The target is the serine/threonine-protein kinase RsbW from Nocardioides.

Target sequence: MITRDTTSDVELRLPTDSAFISVLRTATAGLAARLDFTLDDLEDVRMAVGEAAALVLEAAEPGADLTIRYWLAPRELTIAVSTTAGSVVPERDSFAWTVLTTLAEEATATTEEGIFQVTLRTASSIDVSGGDVDPRAGVDG

Starting minibinder sequence: MSEEEEEIESRLKVYVRIYNKAMKEGGSEDAEAEILRQMREHAKKKGLPELADRFLEYIEKQQ

This is the structural model for those sequences.
């Protein structure tokens, strides 16, 4: 479930300038490192958010800001990257979307009221079968 | 390994995962050709021409 209706735990506002994508990737990796992500997961998340930001920059009107919001949960990081949309937004079936859906558990895009947003749900690849009790098997209810 | 080589290796892993997924999901000659074209253009946008070369070498080994 995408948590875009809840208050984010962290928010960044950056210029819509590709020079700042490295700042975004670094911040994202730092947050994910708190969530039991493996080194490979951290690289995947870093690349995913960079790709999402590049897509959002393509959609941005001149002078807009890039807004990034994070929701942190055990072994899961949800990231929303958004901007004020200009003339053309990337198509759903573009290669960048294929990259995002490969790197993240879930990737979606919305354009509402002139705001183009890419939302990523990412999770640690650590084997959960041994460390996570099946809630359905143990839930009384 | 240089920073550029590390970036290329990381991105190559992603391209390989995308290619393998597409072929498993019923890849066709048209879908494969489109993926290869898109990956080449994507590598150009990143300024990493070696990435495109490395990926094409991977694909040739699969054939």
């Amino acid at each position: 479930m995408i948590t875009r209706d809840t208050t984010s735990d962290v928010e960044l506002r950056l210029p819509t300038d590709s020079a700042f994508i490295s700042v975004l990737r670094t911040a994202t990796a730092g947050l994910a490192a708190r969530l039991d992500f493996t080194l490979d997961d951290l690289e995947d998340v870093r690349m995913a958010v960079g790709e999402a930001a590049a897509l959002v920059l393509e959609a941005a009107e001149p002078g807009a800001d890039l807004t990034i919001r994070y929701w942190l949960a055990p072994r899961e990081l949800t990231i929303a990257v958004s901007t004020t949309a200009g003339s053309v937004v990337p198509e759903r079936d573009s290669f960048a979307w294929t990259v995002l859906t490969t790197l993240a558990e879930e990737a979606t895009a919305t354009t509402e009221e002139g705001i183009f947003q890419v939302t990523l749900r990412t999770a640690s690849s650590i084997d959960v079968s041994g460390g996570d009790v099946d809630p359905r098997a143990g839930v009384d209810g | 390994m240089s920073e550029e080589e590390e970036e290329i290796e990381s991105r190559l892993k992603v391209y390989v995962r995308i290619y393998n997924k597409a072929m498993k999901e019923g890849g066709s000659e048209d879908a494969e050709a489109e993926i290869l074209r898109q990956m080449r253009e994507h590598a150009k946008k990143k300024g990493l021409p070696e990435l495109a070369d490395r990926f094409l070498e991977y694909i040739e080994k699969q054939q």

Every structure and every effect on binding described here is a computed prediction, not a measurement.

## Step 1

Would the binder mutations R17A+Q38K be worth keeping? No, predicted binding declines. In the starting binder, R17 forms a salt bridge with target D44 and Q38 rests against target F95. The variant cannot be placed reliably, perhaps partly because alanine has no way to pair with D44. The starting design remains the parent sequence, the best so far, on which the next step builds.

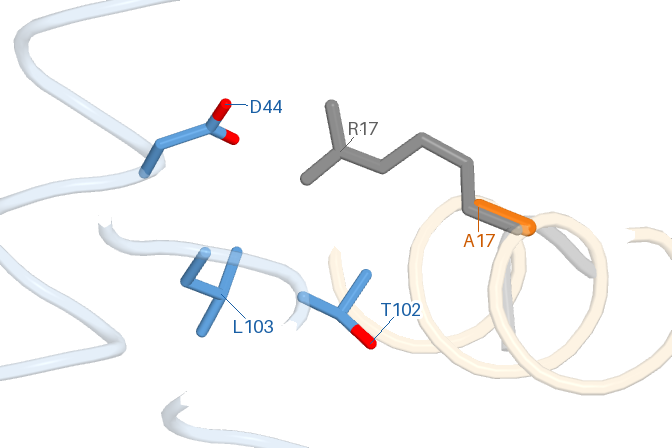
R17A is shown with target D44, T102 and L103, with the old side chain gray, the new one orange and the target's residues blue. The close-ups each come from a single predicted structure, whose polar contacts are dashed; some don't hold up in repeat predictions, and the text doesn't count them.

## Step 2

Does R17N+I18V make this a better binder? No, it is predicted to be a far worse one. Both mutations shorten interface side chains on the binder's first helix, where R17 reaches target D44 and I18 nestles among target F95, T98, V99 and T102. No dependable complex emerges, so the cost of each is unclear.

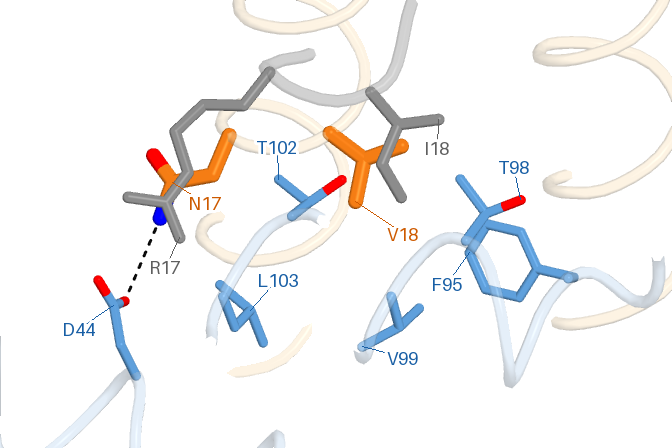
R17N and I18V appear with target D44, F95, T98, V99 and T102.

## Step 3

If we make R17M+K21E+Q38N, do we lose affinity? Yes, predicted affinity falls steeply, and the binder's position becomes uncertain. Methionine cannot reproduce R17's salt bridge with target D44, and N38 shortens a side chain that touches target F95. Binder K21 has no stable partner, but a glutamate there might be repelled by target D44.

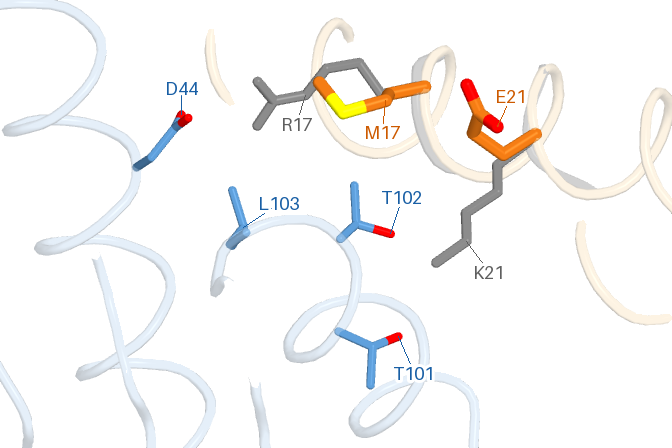
R17M and K21E are drawn with target D44, T101, T102 and L103.

## Step 4

Would S10P+M39V tighten or loosen the grip on the target? It tightens the modelled grip. On the first helix, P10 keeps serine's contact with target M47 and adds target E43. On the second, V39 meets target F95 as methionine does.

Elsewhere, binder K13 gains a salt bridge with target E43, and binder V14 and H42 reach target V99. Proline often disrupts helices but can be tolerated near their start, and here the pair may help the binder settle. Both mutations enter the parent sequence.

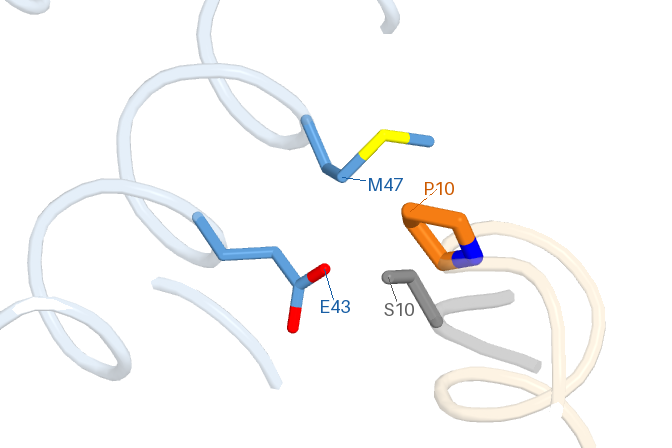
S10P is shown beside target E43 and M47.

## Step 5

After R11Y+I18M, does binding go down? Yes, computed binding drops sharply. Y11 replaces an arginine lying near the like-charged target R25, hydrogen bonds to target R25 and E51, and still touches target M47. M18 retains isoleucine's partners, target F95, T98, V99 and T102. These contacts look favorable and do not explain the loss.

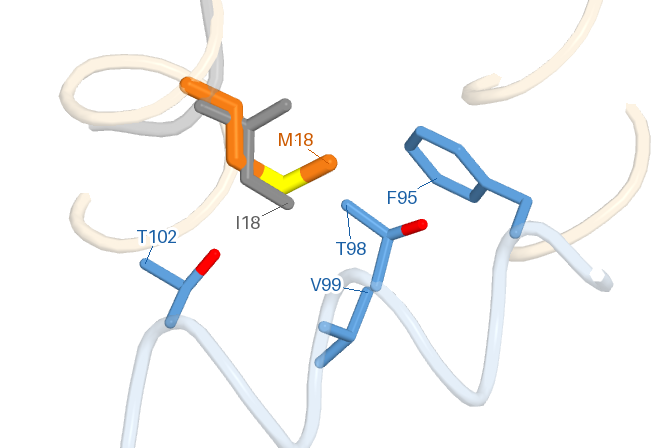
I18M appears with target F95, T98, V99 and T102.

## Step 6

Is the K13Y+Q38F variant a stronger or a weaker binder than the parent sequence? It is predicted to be much weaker. Tyrosine removes the charge that pairs binder K13 with target E43, while phenylalanine puts a bulky ring where binder Q38 meets target F95. Either could be why no convincing binding arrangement is found.

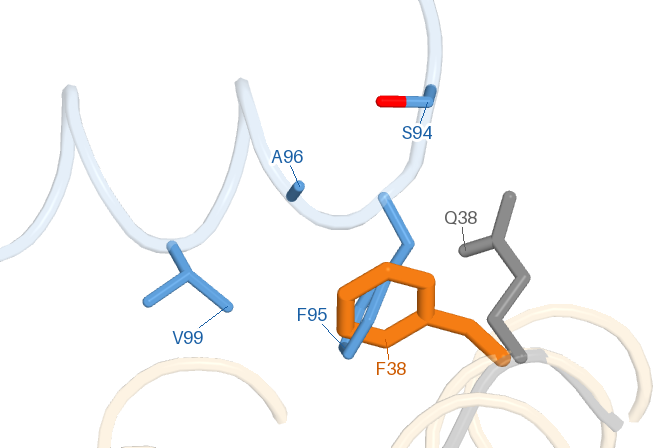
Q38F is drawn with target S94, F95, A96 and V99.

## Step 7

If V14I+H42D were adopted, would it be worth keeping? Yes, predicted binding improves. I14 holds valine's contacts with target V99 and L103 and also reaches target M47. D42 stays against target F95 but trades histidine's hydrogen bond to target E51 for a close approach of negative charges, and binder V39 loses touch with F95.

Fuller hydrophobic packing at position 14 may outweigh those costs, though neither mutation is tested alone. Both join the parent sequence.

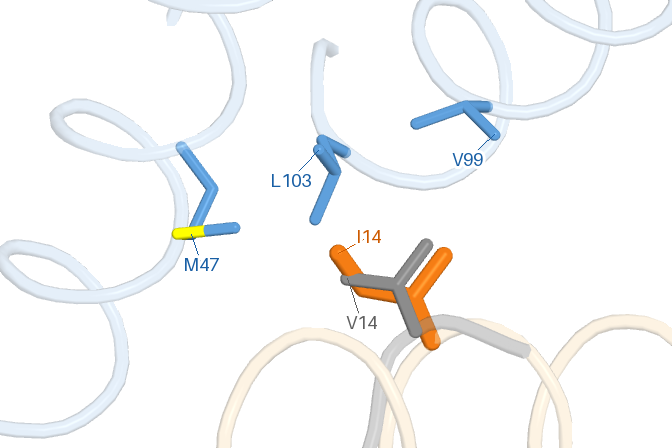
V14I is shown with target M47, V99 and L103.

## Step 8

Does Y15F+R17H+E34L improve the binder? No, predicted binding is far worse. In the parent sequence, Y15 lies against target F95, while R17 pairs with target D44, touches target T102 and hydrogen bonds to its backbone. Binder E34 makes no lasting contact. The variant has no trustworthy placement, so contacts cannot single out a cause.

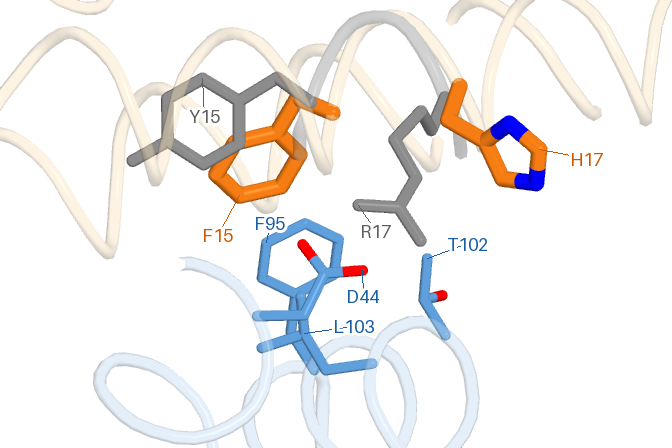
Y15F and R17H appear with target D44, F95, T102 and L103.

## Step 9

Do we lose affinity with R11Y+R17H+D42Y? Yes, expected affinity falls a long way, and the binding geometry is unresolved. The mutations remove two salt bridges, from binder R11 to target E51 and from binder R17 to target D44. Any relief from taking D42's negative charge away from target E51 appears insufficient to compensate.

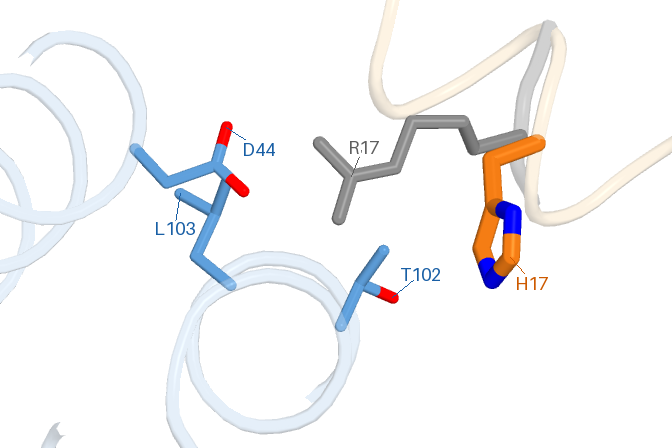
R17H is drawn with target D44, T102 and L103.

## Step 10

Would I14V+I18V tighten or loosen the hold on the target? It loosens the predicted hold greatly. Each side chain loses just one carbon. V14 still touches target M47, V99 and L103, but V18 no longer reaches target F95, and binder E7 stops packing against target R25. The smaller residues probably fill this hydrophobic surface less well.

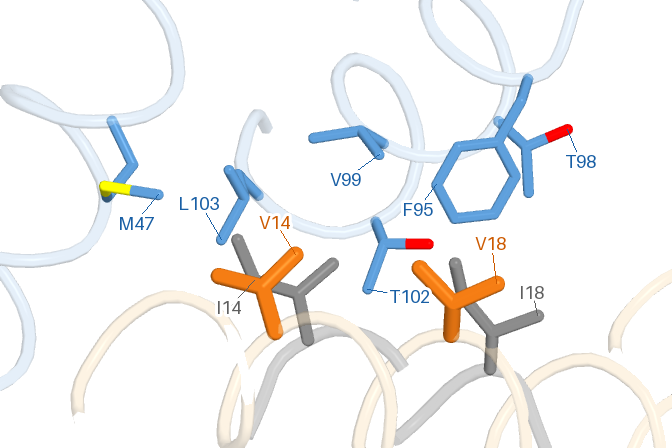
I14V and I18V are shown with target M47, F95, V99, T102 and L103.

## Step 11

Does binding go down after E7A+I14L+Q38L? Yes, modelled binding declines. A7 gives up glutamate's salt bridge with target R25 and its contact with target M47. L14 leaves target L103 and picks up E51 and F95, while L38 adds target S94.

The binder shifts, so its K21 pairs with target D44 while its P10 and K13 lose target E43. The new contacts seem not to repay those lost.

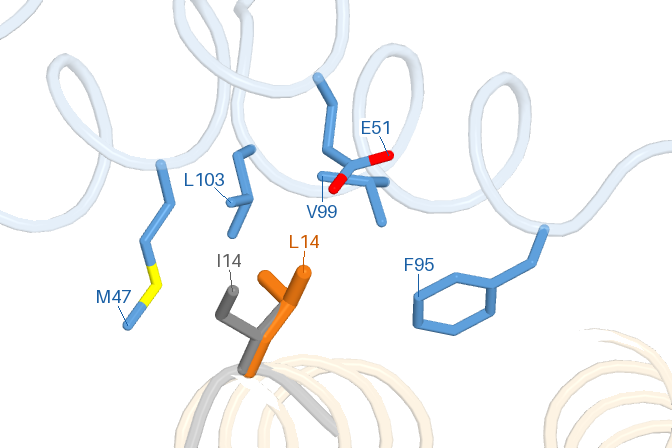
I14L appears with target M47, E51, F95, V99 and L103.

## Step 12

Which better describes I14V+I18Y, stronger or weaker than the parent sequence? It is much weaker in the prediction. V14 loses target L103, Y18 loses target V99, and the binder moves, lifting its P10 off target E43 and M47. A large ring with a polar tip may fit poorly where the branched isoleucine sits.

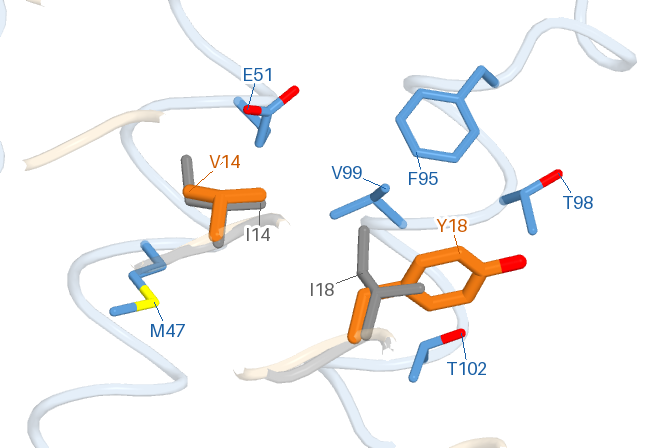
I14V and I18Y are drawn with target M47, F95, T98, V99 and T102.

## Step 13

Would E3A+R11Q+K13Q be worth adopting? No, computed binding declines severely. Binder E3, in a loop, only grazes the target, and A3 has no consistent contact. The neutral glutamines give up the salt bridges from R11 to target E51 and from K13 to target E43, and the binder changes position. Losing those charges is a plausible cause.

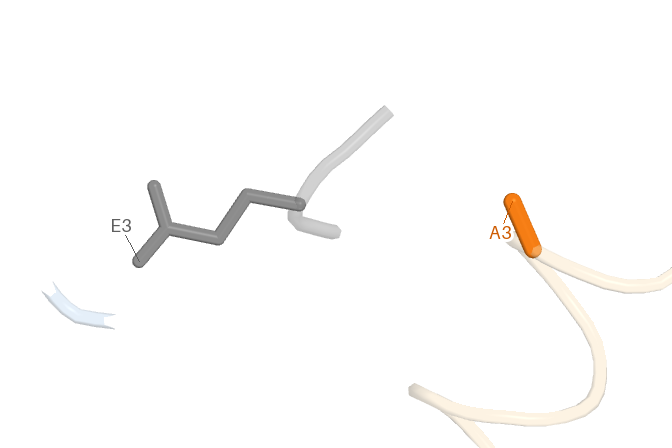
E3A is shown with no target residue near enough to draw.

## Step 14

Does K13E+D42P make a better binder? No, it is expected to be far worse, and it finds no settled position on the target. E13 turns an attraction to target E43 into a likely repulsion. P42 puts proline within the second helix, where it may distort the stretch facing target F95.

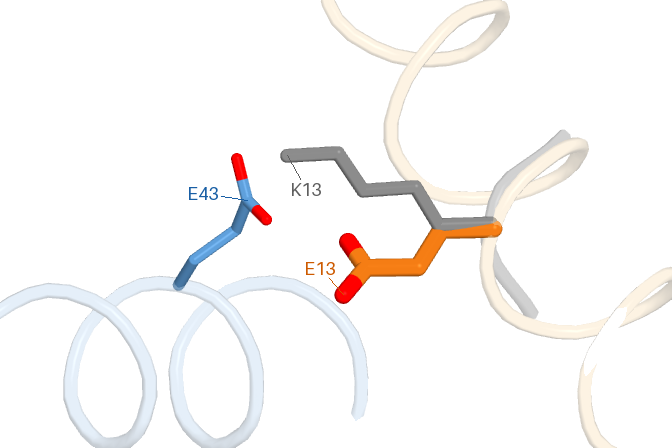
K13E appears beside target E43.

## Step 15

If we make P10R+D42K, does affinity suffer? Yes, predicted affinity falls heavily. Lysine at binder position 42 looks like a natural partner for target E51, but it comes with a long, charged replacement for P10, which rests on target E43 and M47. The complex is too uncertain to show whether the new salt bridge forms.

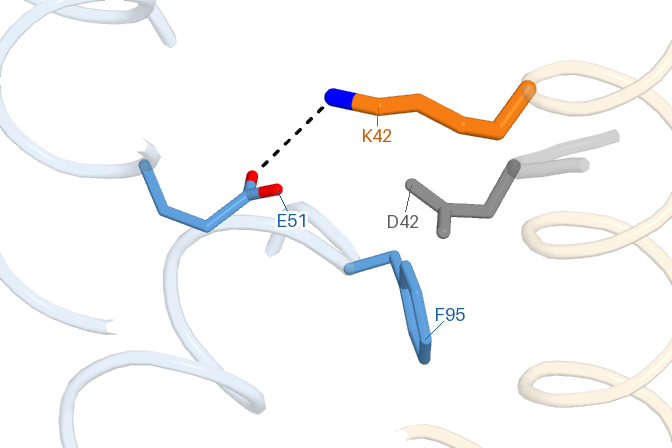
D42K is drawn with target E51 and F95.

## Step 16

Would R11L+R17W+Q38N tighten the grip or loosen it? The modelled grip loosens greatly. L11 merely brushes target E51, arginine's salt bridge partner. W17 still leans on target T102 but loses the bonds to its backbone and to target D44. The binder shifts, though N38 stays on target F95, so the lost polar links are the likelier explanation.

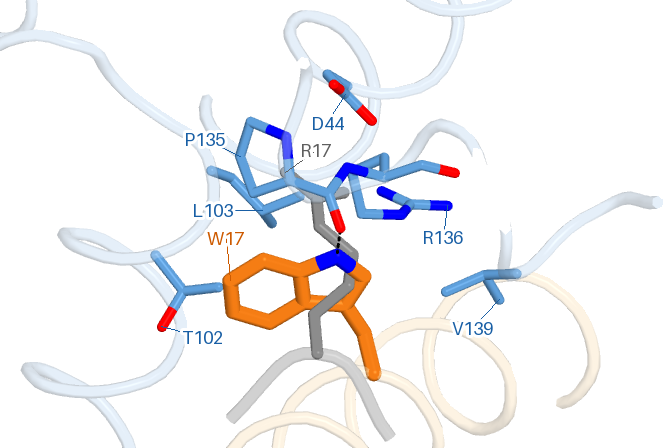
R17W is shown with target residues including D44, T102 and L103.

## Step 17

After K13L+Y15F+K45E, is binding reduced? Yes, predicted binding drops markedly, leaving no reliable bound structure. L13 cannot pair with target E43, and E45 reverses the charge that attracts target E58. F15 keeps an aromatic ring at the position facing target F95, making it the mildest change chemically, although its own effect is unknown.

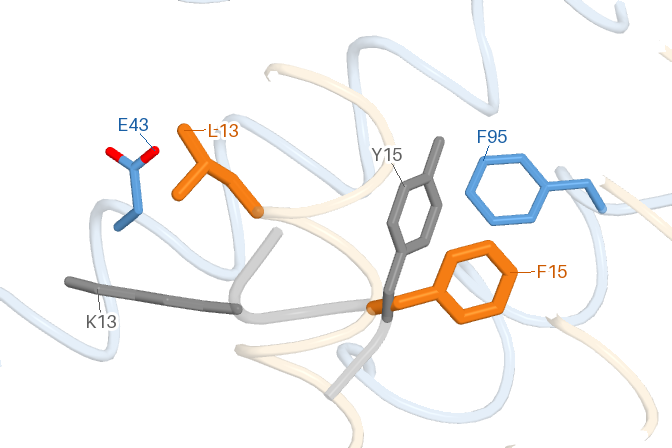
K13L and Y15F appear with target E43 and F95.

## Step 18

Is R17H+A22L+L36F a stronger or a weaker binder than the parent sequence? It is predicted to be stronger. H17 hydrogen bonds to target D44 in place of the salt bridge and trades target T102 for M47. L22 reaches target T102, where alanine has no steady contact. Binder position 36 stays out of the interface.

The binder resettles: its R11 and I14 gain target F95 and its I18 gains target L103, while its E7 loses target R25 and its P10 loses target E43. R17H also appears in the losses of steps 8 and 9, so its value may depend on the accompanying mutations. All three enter the parent sequence.

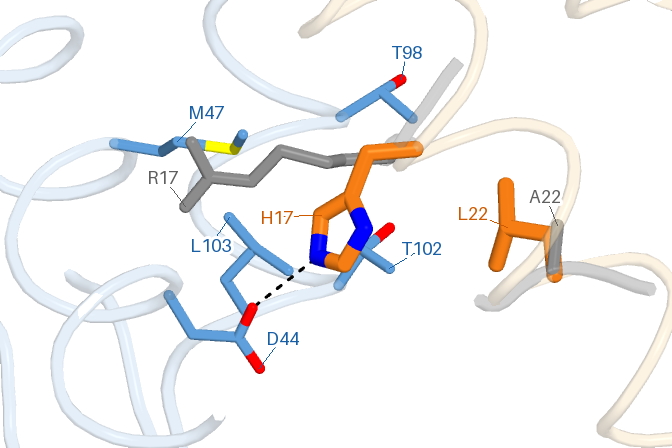
R17H and A22L are drawn with target D44, M47, T98, T102 and L103.

## Step 19

Would Y15F+I18V be worth keeping? No, predicted binding declines. F15 still meets target F95, V18 retains target F95, V99, T102 and L103, and binder H17 even gains L103. The contacts offer no clear reason, though valine may pack less snugly. The parent sequence is unchanged.

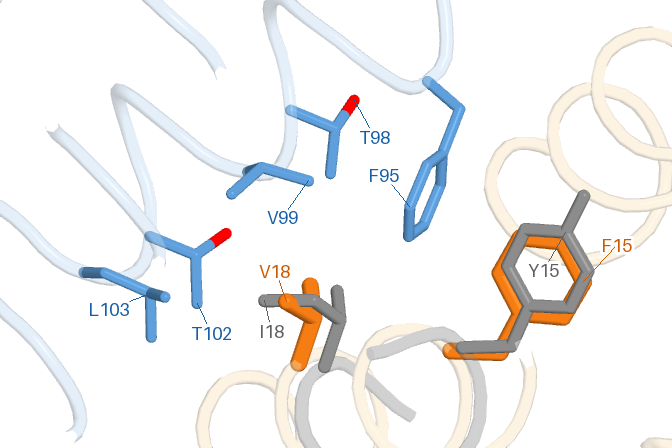
Y15F and I18V are shown with target F95, V99, T102 and L103.

## What this target wants from a binder

The best design comes from step 18 and carries S10P+V14I+R17H+A22L+L36F+M39V+H42D. It is predicted to bind far better than the starting design, with a confidently modelled interface.

Final sequence: MSEEEEEIEPRLKIYVHIYNKLMKEGGSEDAEAEIFRQVREDAKKKGLPELADRFLEYIEKQQ

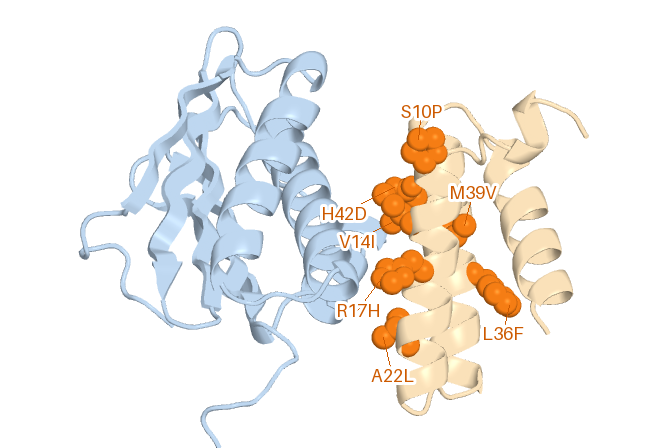
The whole final complex shows the target in pale blue and the binder in pale orange, with side chains that differ from the start as orange spheres.

The predictions favor a hydrophobic face on the binder's first helix, covering target M47, F95, V99, T102 and L103. Isoleucines at 14 and 18, tyrosine at 15 and leucine at 22 supply it. From the second helix, Q38, V39 and D42 help surround target F95, while R37 and Q38 hydrogen bond to the backbone of target D93.

Around this core, they favor positive charges or hydrogen bond donors facing the target's acidic residues: binder R11 for E51, H17 and K21 for D44, and K45 for E58.

They disfavor combinations that strip away these polar partners, put valine, methionine or tyrosine at binder position 18, or replace I14, Y15 or Q38. Because every step changes several residues, these preferences apply to combinations, and the effect of any single mutation remains an inference.